Researcher: The target is a helix-turn-helix protein from Bacillota: MKKDTYNVEGIEIEVEHIDRNDGNRERRLVAYQFKAIREQSGMNRKEFSEWLGIPYRTMQEWELGRRQMPDYVLRLIAYKVKMEKERGNL

The starting minibinder is: MSEEERRERREFRKFFLEAGKKWLVLKEEVKAEFRRDIREARRSGDLKEARQLAEDYRDFAGFIKRLYEFVMEMLRLLQ

Modelled complex:
């Protein structure tokens, strides 16, 4: 299985390769990165959604690639996770 | 502080400044999406879903506000 590596605010993420011509490439990539960020936080979907203060349904839709998350929102969430881990709050 | 650390700080500051500029657009896009979904649920007669979506919007609007506050906090720390 071919994998690509991304760095999102210091969080290194491996995701399955997405065909350059996939019409859903951006949504799928962001969804994979979001899931990886949650997994590195150590929280399940319910815990993470409560921690972020978002509806559980939104959590699911973003992680499954059903709703497009803007890339800068992903990066802000990633950085917040990284900071809170460094502060010992996670 | 090393020159590399100073460069990274400037890059992070630039990122948070751009994120802050996108705040109003994000807020309006999310509001429009929820309004559209609520309207569709009501049109299909799914009033329970419409109420759930209204509650979800209020929670998500709160998240967007806290995200903005985080951006402003980071800009202060990166001065």
């Amino acid at each position: 299985m071919k994998k690509d590596t991304y760095n999102v605010e210091g969080i290194e993420i491996e995701v399955e390769h997405i065909d350059r011509n996939d019409g859903n490439r951006e949504r799928r990539l962001v969804a994979y990165q979001f899931k990886a960020i949650r997994e590195q936080s150590g929280m399940n979907r319910k815990e993470f959604s409560e921690w972020l203060g978002i509806p559980y349904r939104t959590m699911q839709e973003w992680e499954l690639g059903r709703r497009q998350m803007p890339d800068y929102v992903l990066r802000l969430i990633a950085y917040k996770v990284k900071m809170e881990k460094e502060r010992g709050n996670l | 502080m090393s020159e590399e650390e100073r460069r990274e700080r400037r890059e992070f500051r630039k990122f948070f400044l751009e994120a802050g500029k996108k705040w109003l657009v994000l807020k309006e896009e999310v509001k429009a999406e929820f309004r559209r979904d609520i309207r569709e649920a009501r049109r299909s007669g799914d009033l329970k879903e419409a109420r759930q979506l209204a509650e979800d919007y209020r929670d998500f609007a709160g998240f967007i506000k806290r995200l903005y506050e985080f951006v402003m906090e980071m800009l202060r720390l990166l001065q």

Modeller: All structures and effects here come from computation, not from experiment.

Researcher: Which direction does predicted binding move with the binder mutations F15D and F60Y?

Modeller: Downward, so the starting sequence remains our template. Binder Phe15 lies against target Tyr72, Arg75 and Leu76; aspartate trades that packing for a salt bridge to Arg75. Binder Tyr60 keeps target Trp62 but loses Ile54 and Thr58. The binder also shifts, rearranging other contacts. Lost nonpolar packing is a likely cause, though neither mutation can be blamed alone.

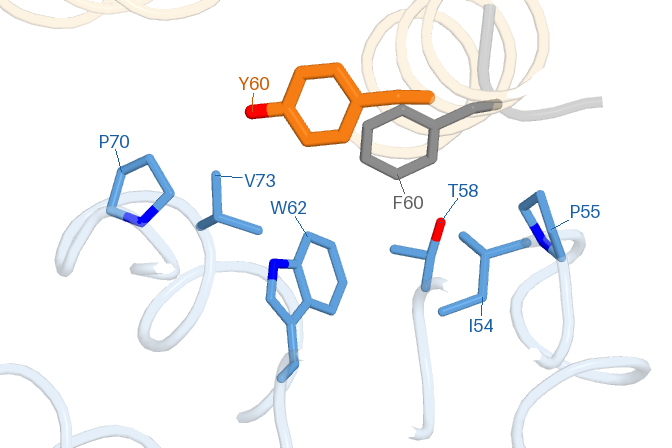
F60Y near target Ile54, Thr58 and Trp62, with the old side chain gray, the new one orange and target residues blue. Each close-up shows one of several predicted models, with close polar atoms joined by dashes; some don't hold up in repeat predictions, and the text doesn't count them.

Researcher: True or false: the F63W design is predicted to outperform the template.

Modeller: False, it should bind far worse. Binder Phe63, on helix 2, nestles among target Leu52, Ile54, Trp62 and Ile77. With tryptophan, the binder cannot be placed reliably, which suggests the larger ring does not fit this hydrophobic pocket.

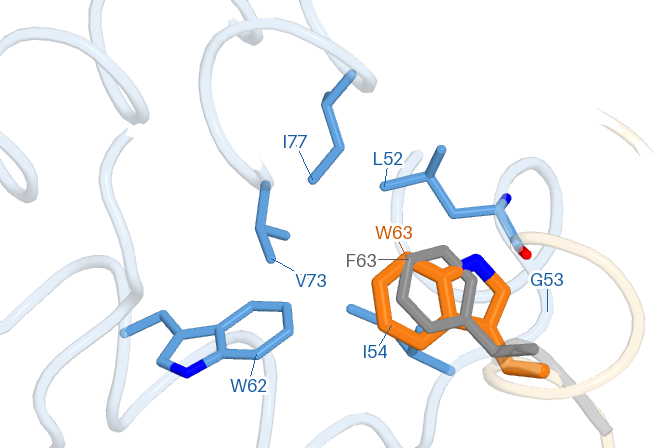
F63W among target Leu52, Ile54, Trp62 and Ile77.

Researcher: Might E49Q with D56L be expected to bind more poorly?

Modeller: Yes, much poorer binding is expected. In the template, binder Glu49 pairs with target Arg57, and binder Asp56 rests on target Pro55. The new design has no dependable bound arrangement. Removing both negative charges near the arginine may be responsible, but their effects cannot be separated.

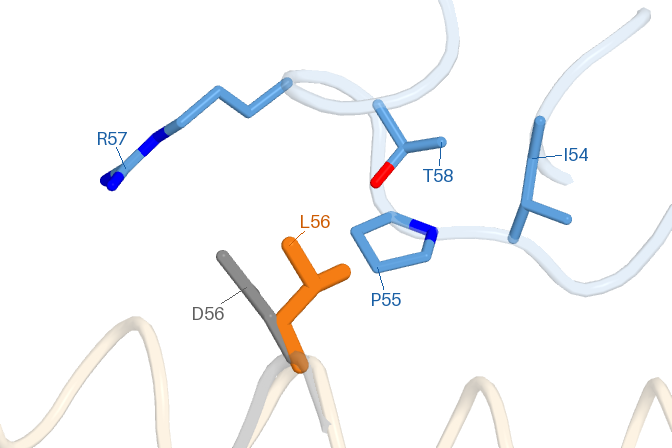
D56L overlaid on the template's pose, near target Pro55 and Arg57.

Researcher: Which way does modelled binding go with R66H?

Modeller: Downward. Binder Arg66 hydrogen-bonds to the backbone of target Leu52 and Gly53, whereas histidine only grazes them, probably because it is too short. Other contacts go too, including binder Glu49's salt bridge to target Arg57.

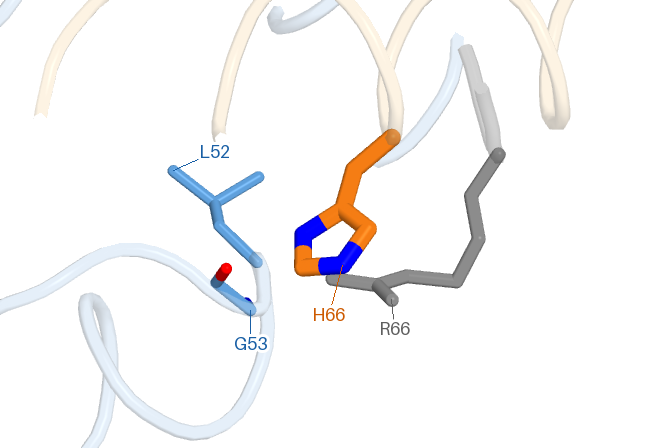
R66H beside target Leu52 and Gly53.

Researcher: True or false: E33Q with M74V would beat the template in predicted binding.

Modeller: False, the two would roughly tie. Binder Gln33 gives up glutamate's salt bridge to target Arg67. Binder Val74 keeps target Met83 but loses Tyr79, which binder Phe15 now touches. Either the lost contacts matter little or the new one compensates. The template stays.

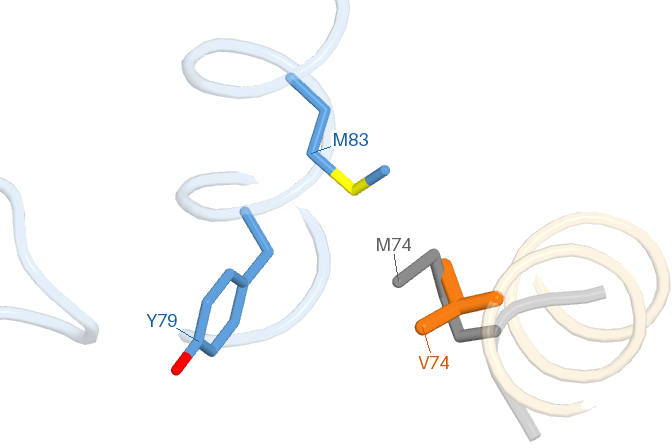
M74V beside target Tyr79 and Met83.

Researcher: Should we expect weaker binding from F63T with F70D?

Modeller: Yes, weaker binding is predicted. Binder Thr63 reaches only Ile54 in the target pocket that phenylalanine fills. Binder Phe70 covers target Tyr79, Lys80 and Met83, while aspartate offers just a salt bridge to Lys80. The binder also repositions. Together, these small polar side chains seem poor substitutes for broad nonpolar rings.

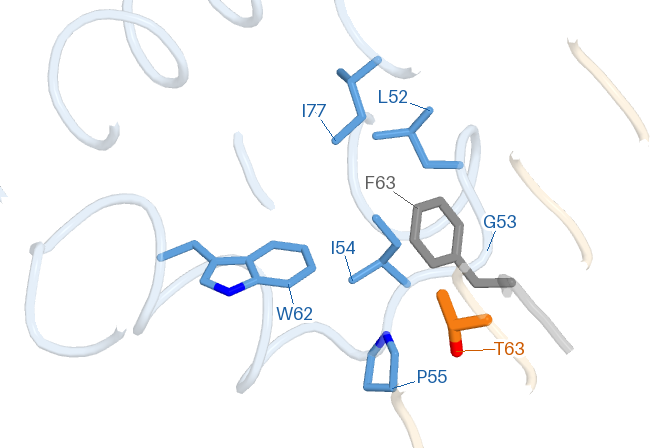
F63T among target Leu52, Ile54, Trp62 and Ile77.

Researcher: In which direction does F60D take predicted binding?

Modeller: Sharply downward. Binder Phe60 sits against target Ile54, Thr58 and Trp62, and with aspartate no trustworthy complex emerges. A carboxylate would probably have to shed water on this largely nonpolar patch and get little in return.

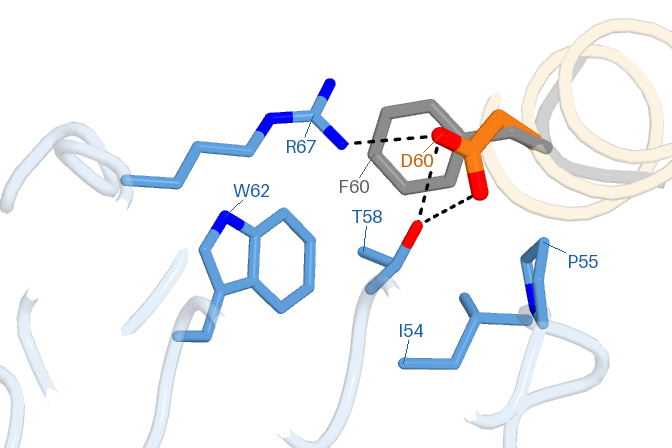
F60D near target Ile54, Thr58 and Trp62.

Researcher: True or false: F12K is expected to bind better than the template.

Modeller: True, it should, and it becomes the template. Binder Lys12, on helix 1, leans on target Tyr79 as phenylalanine does, presumably through its hydrocarbon stem. It also comes near target Lys82, a like charge, so the contacts do not explain the gain.

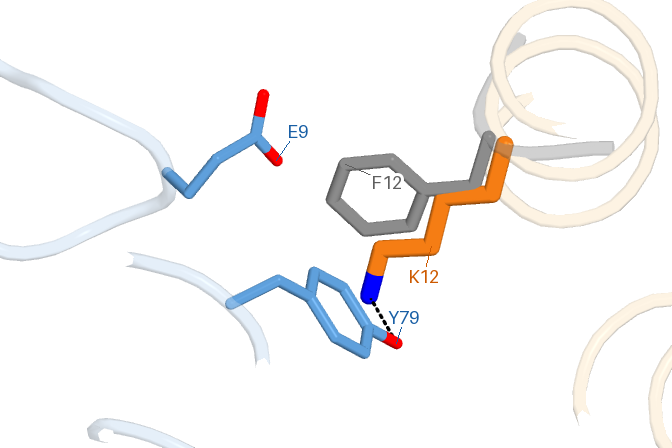
F12K near target Glu9 and Tyr79.

Researcher: Might F34L with Q52R be predicted to bind less well?

Modeller: Yes, poorer binding is expected. Binder Phe34 brushes target Arg67, while leucine finds no lasting partner. Binder Gln52 skims target Arg57, and arginine there brings two positive charges together. Repulsion may contribute, and binder Phe60 and Phe63 also lose some packing.

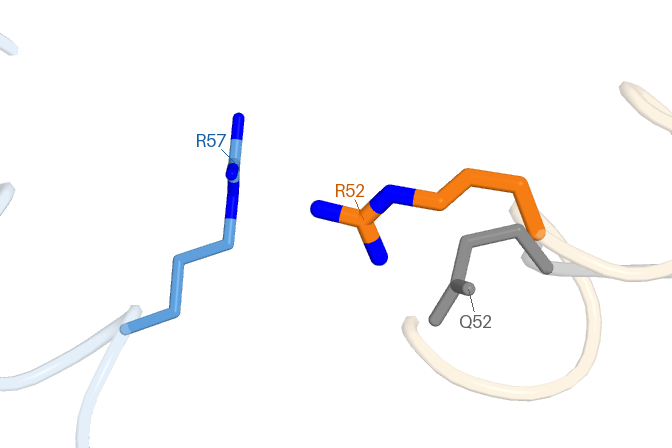
Q52R near target Arg57, with the old binder overlaid on the new pose.

Researcher: Where does computed binding move with K12S and K22W?

Modeller: Downward. Unlike lysine, binder Ser12 scarcely reaches target Tyr79. Binder Trp22 lies against target Tyr72 just as lysine does, adding bulk but no new partner. The shorter side chain at position 12 may be the cost, though this pair does not isolate it.

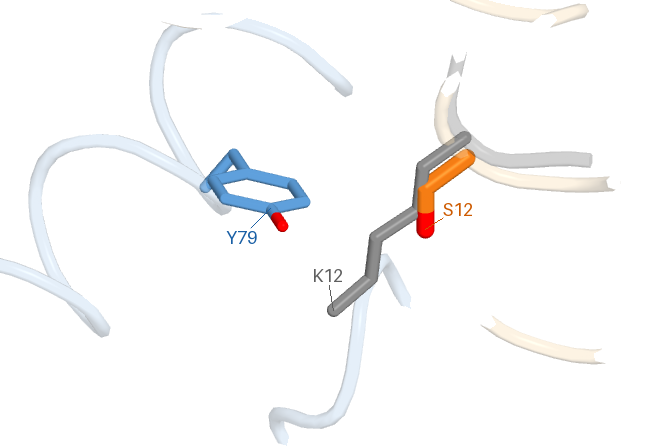
K12S beside target Tyr79.

Researcher: True or false: D59K would outperform the template in modelled binding.

Modeller: True, and it is carried forward. Both aspartate and lysine at binder position 59 rest on target Pro55, while binder Leu26 loses touch with target Tyr72. Those contacts offer no clear reason for the improvement.

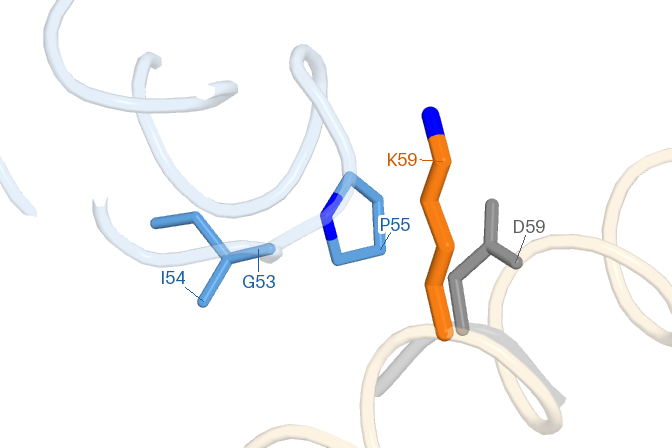
D59K beside target Gly53, Ile54 and Pro55.

Researcher: Is poorer binding expected from D37E with F70Y?

Modeller: Yes, the prediction is poorer. Binder Glu37 forms a salt bridge to target Arg67 that the shorter aspartate lacks, and binder Tyr70 retains the ring's contacts with target Tyr79 and Lys80. However, binder Glu73 and Met74 lose target Arg87 and Met83, respectively. Those losses may outweigh the new bridge.

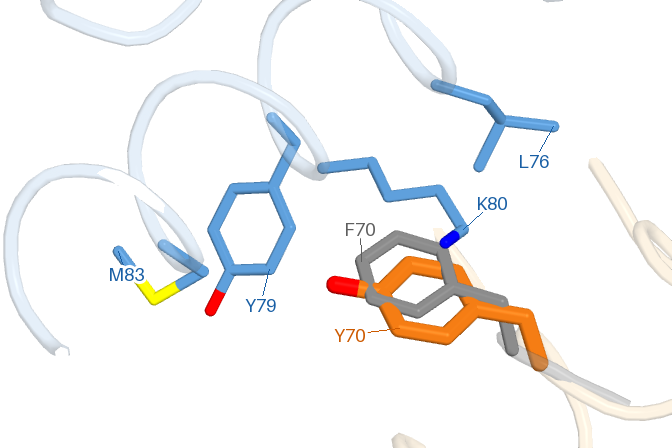
F70Y near target Tyr79, Lys80 and Met83.

Researcher: Which direction does predicted binding move with W23L and F60M?

Modeller: Upward, and both join the template. Binder Trp23 has no consistent partner, but leucine settles against target Tyr72 and Leu76. Binder Met60 keeps target Ile54, Pro55 and Trp62, giving up Thr58. Elsewhere, binder Lys22 gains a backbone hydrogen bond with target Tyr72, binder Asp56 pairs with target Arg57, and binder Phe63 reaches target Val73. Slimmer hydrophobic side chains may let the helices seat better, but the credit belongs to the pair.

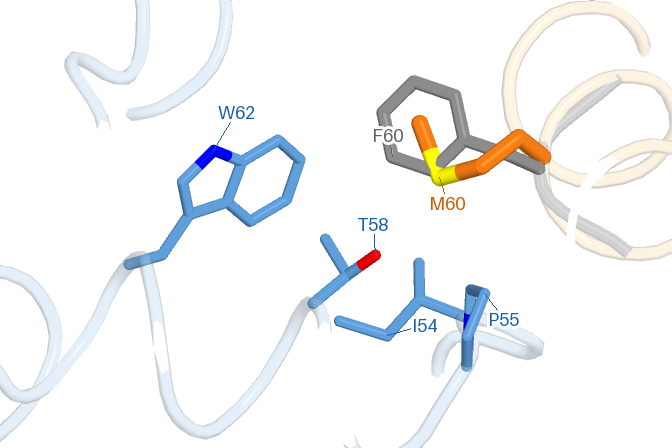
F60M among target Ile54, Pro55, Thr58 and Trp62.

Researcher: True or false: D37K is predicted to improve on this template.

Modeller: False, they come out about level, so the template is unchanged. Binder Asp37 makes no stable contact, and lysine approaches the similarly charged target Arg67. Water may screen the repulsion at this apparently peripheral position.

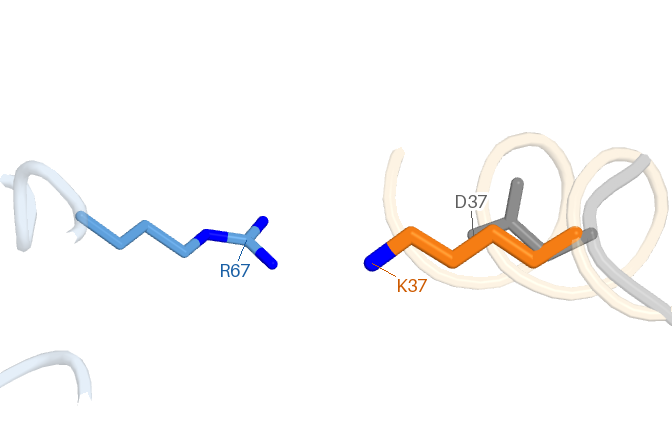
D37K near target Arg67.

Researcher: Might F34Y be expected to weaken binding?

Modeller: No, predicted binding is similar, and the template keeps phenylalanine. Binder Phe34 has no persistent contact here, and tyrosine only brushes target Pro55 and Thr58, apparently too lightly to matter.

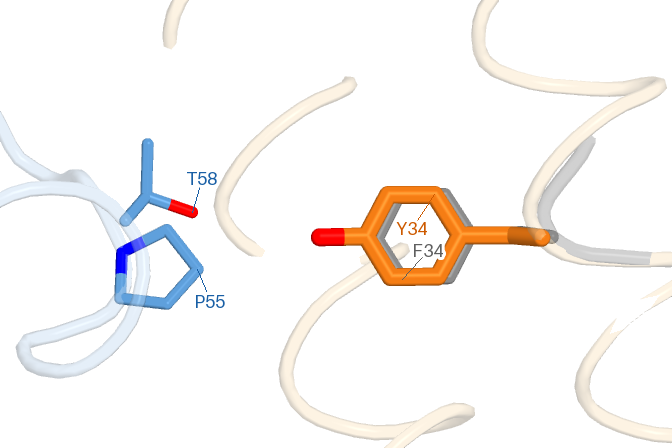
F34Y near target Pro55 and Thr58.

Researcher: Which way do F16L and L53D move computed binding?

Modeller: Upward, and both are kept. Binder Leu16 holds on to target Tyr79 but loses phenylalanine's contact with Leu76. Binder Leu53 hardly meets target Arg57, whereas aspartate forms a salt bridge with it. Binder Lys12 also gains a bridge to target Glu9. The added charge pairing plausibly helps, though neither mutation appears alone.

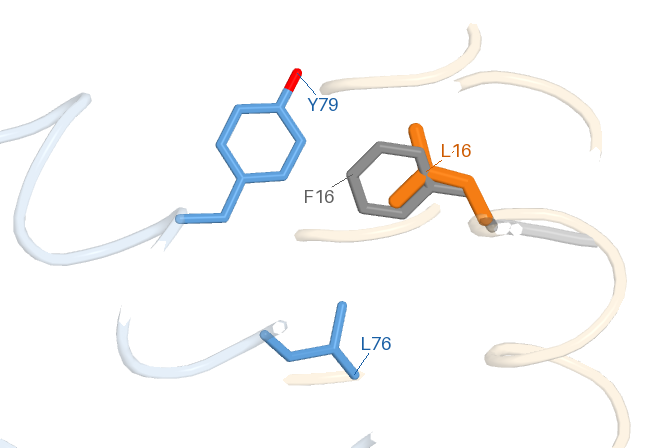
F16L beside target Leu76 and Tyr79.

Researcher: True or false: M74A would surpass the template in predicted binding.

Modeller: False, the two would be about equal, and methionine stays. Binder Met74 touches target Tyr79 and Met83, while alanine keeps only Tyr79. As with the earlier valine design, a long side chain seems unnecessary here.

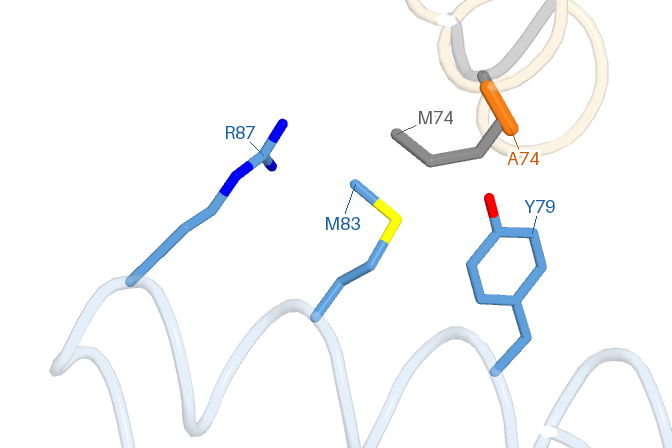
M74A near target Tyr79, Met83 and Arg87.

Researcher: Which design ranks best overall?

Modeller: The one carrying F12K, F16L, W23L, L53D, D59K and F60M. Its interface is modelled with confidence, and it is predicted to bind far better than the start.

Its sequence is: MSEEERRERREKRKFLLEAGKKLLVLKEEVKAEFRRDIREARRSGDLKEARQDAEDYRKMAGFIKRLYEFVMEMLRLLQ

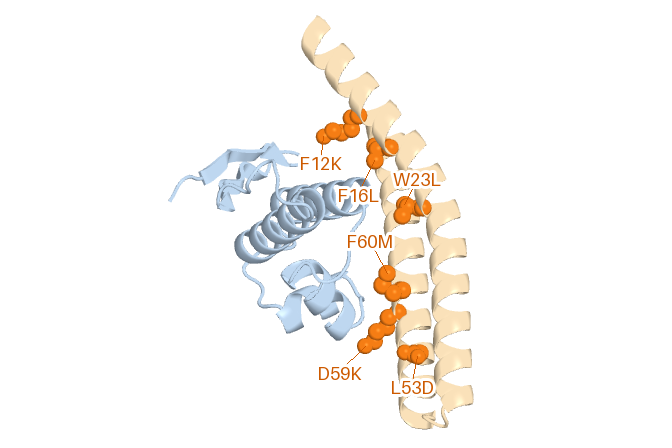
The final complex, with the target pale blue, the binder pale orange and side chains that differ from the start as orange spheres.

Researcher: What does this target want from a binder?

Modeller: The predictions favor a hydrophobic core of well-matched size. On binder helix 2, Phe63 fills the pocket around target Leu52, Ile54, Trp62 and Ile77, with binder Met60 alongside and binder Phe70 over target Tyr79, Lys80 and Met83. On binder helix 1, Phe15, Leu16 and Leu23 together cover target Tyr72, Leu76 and Tyr79, although the evidence for these and for binder Phe70 comes from paired mutations.

Around that core, they favor acidic binder residues at 49, 53 and 56 facing target Arg57, an arginine at binder position 66 to reach the target backbone, and lysines at binder positions 12 and 59. Binder positions 34, 37 and 74 tolerate some change.

In the binder, they argue most clearly against tryptophan at 63 and aspartate at 60, and also against histidine at 66. The paired designs further caution against removing the acids at 49 and 56 together, placing a positive charge beside target Arg57, or exchanging core rings for small polar side chains, even when a salt bridge results.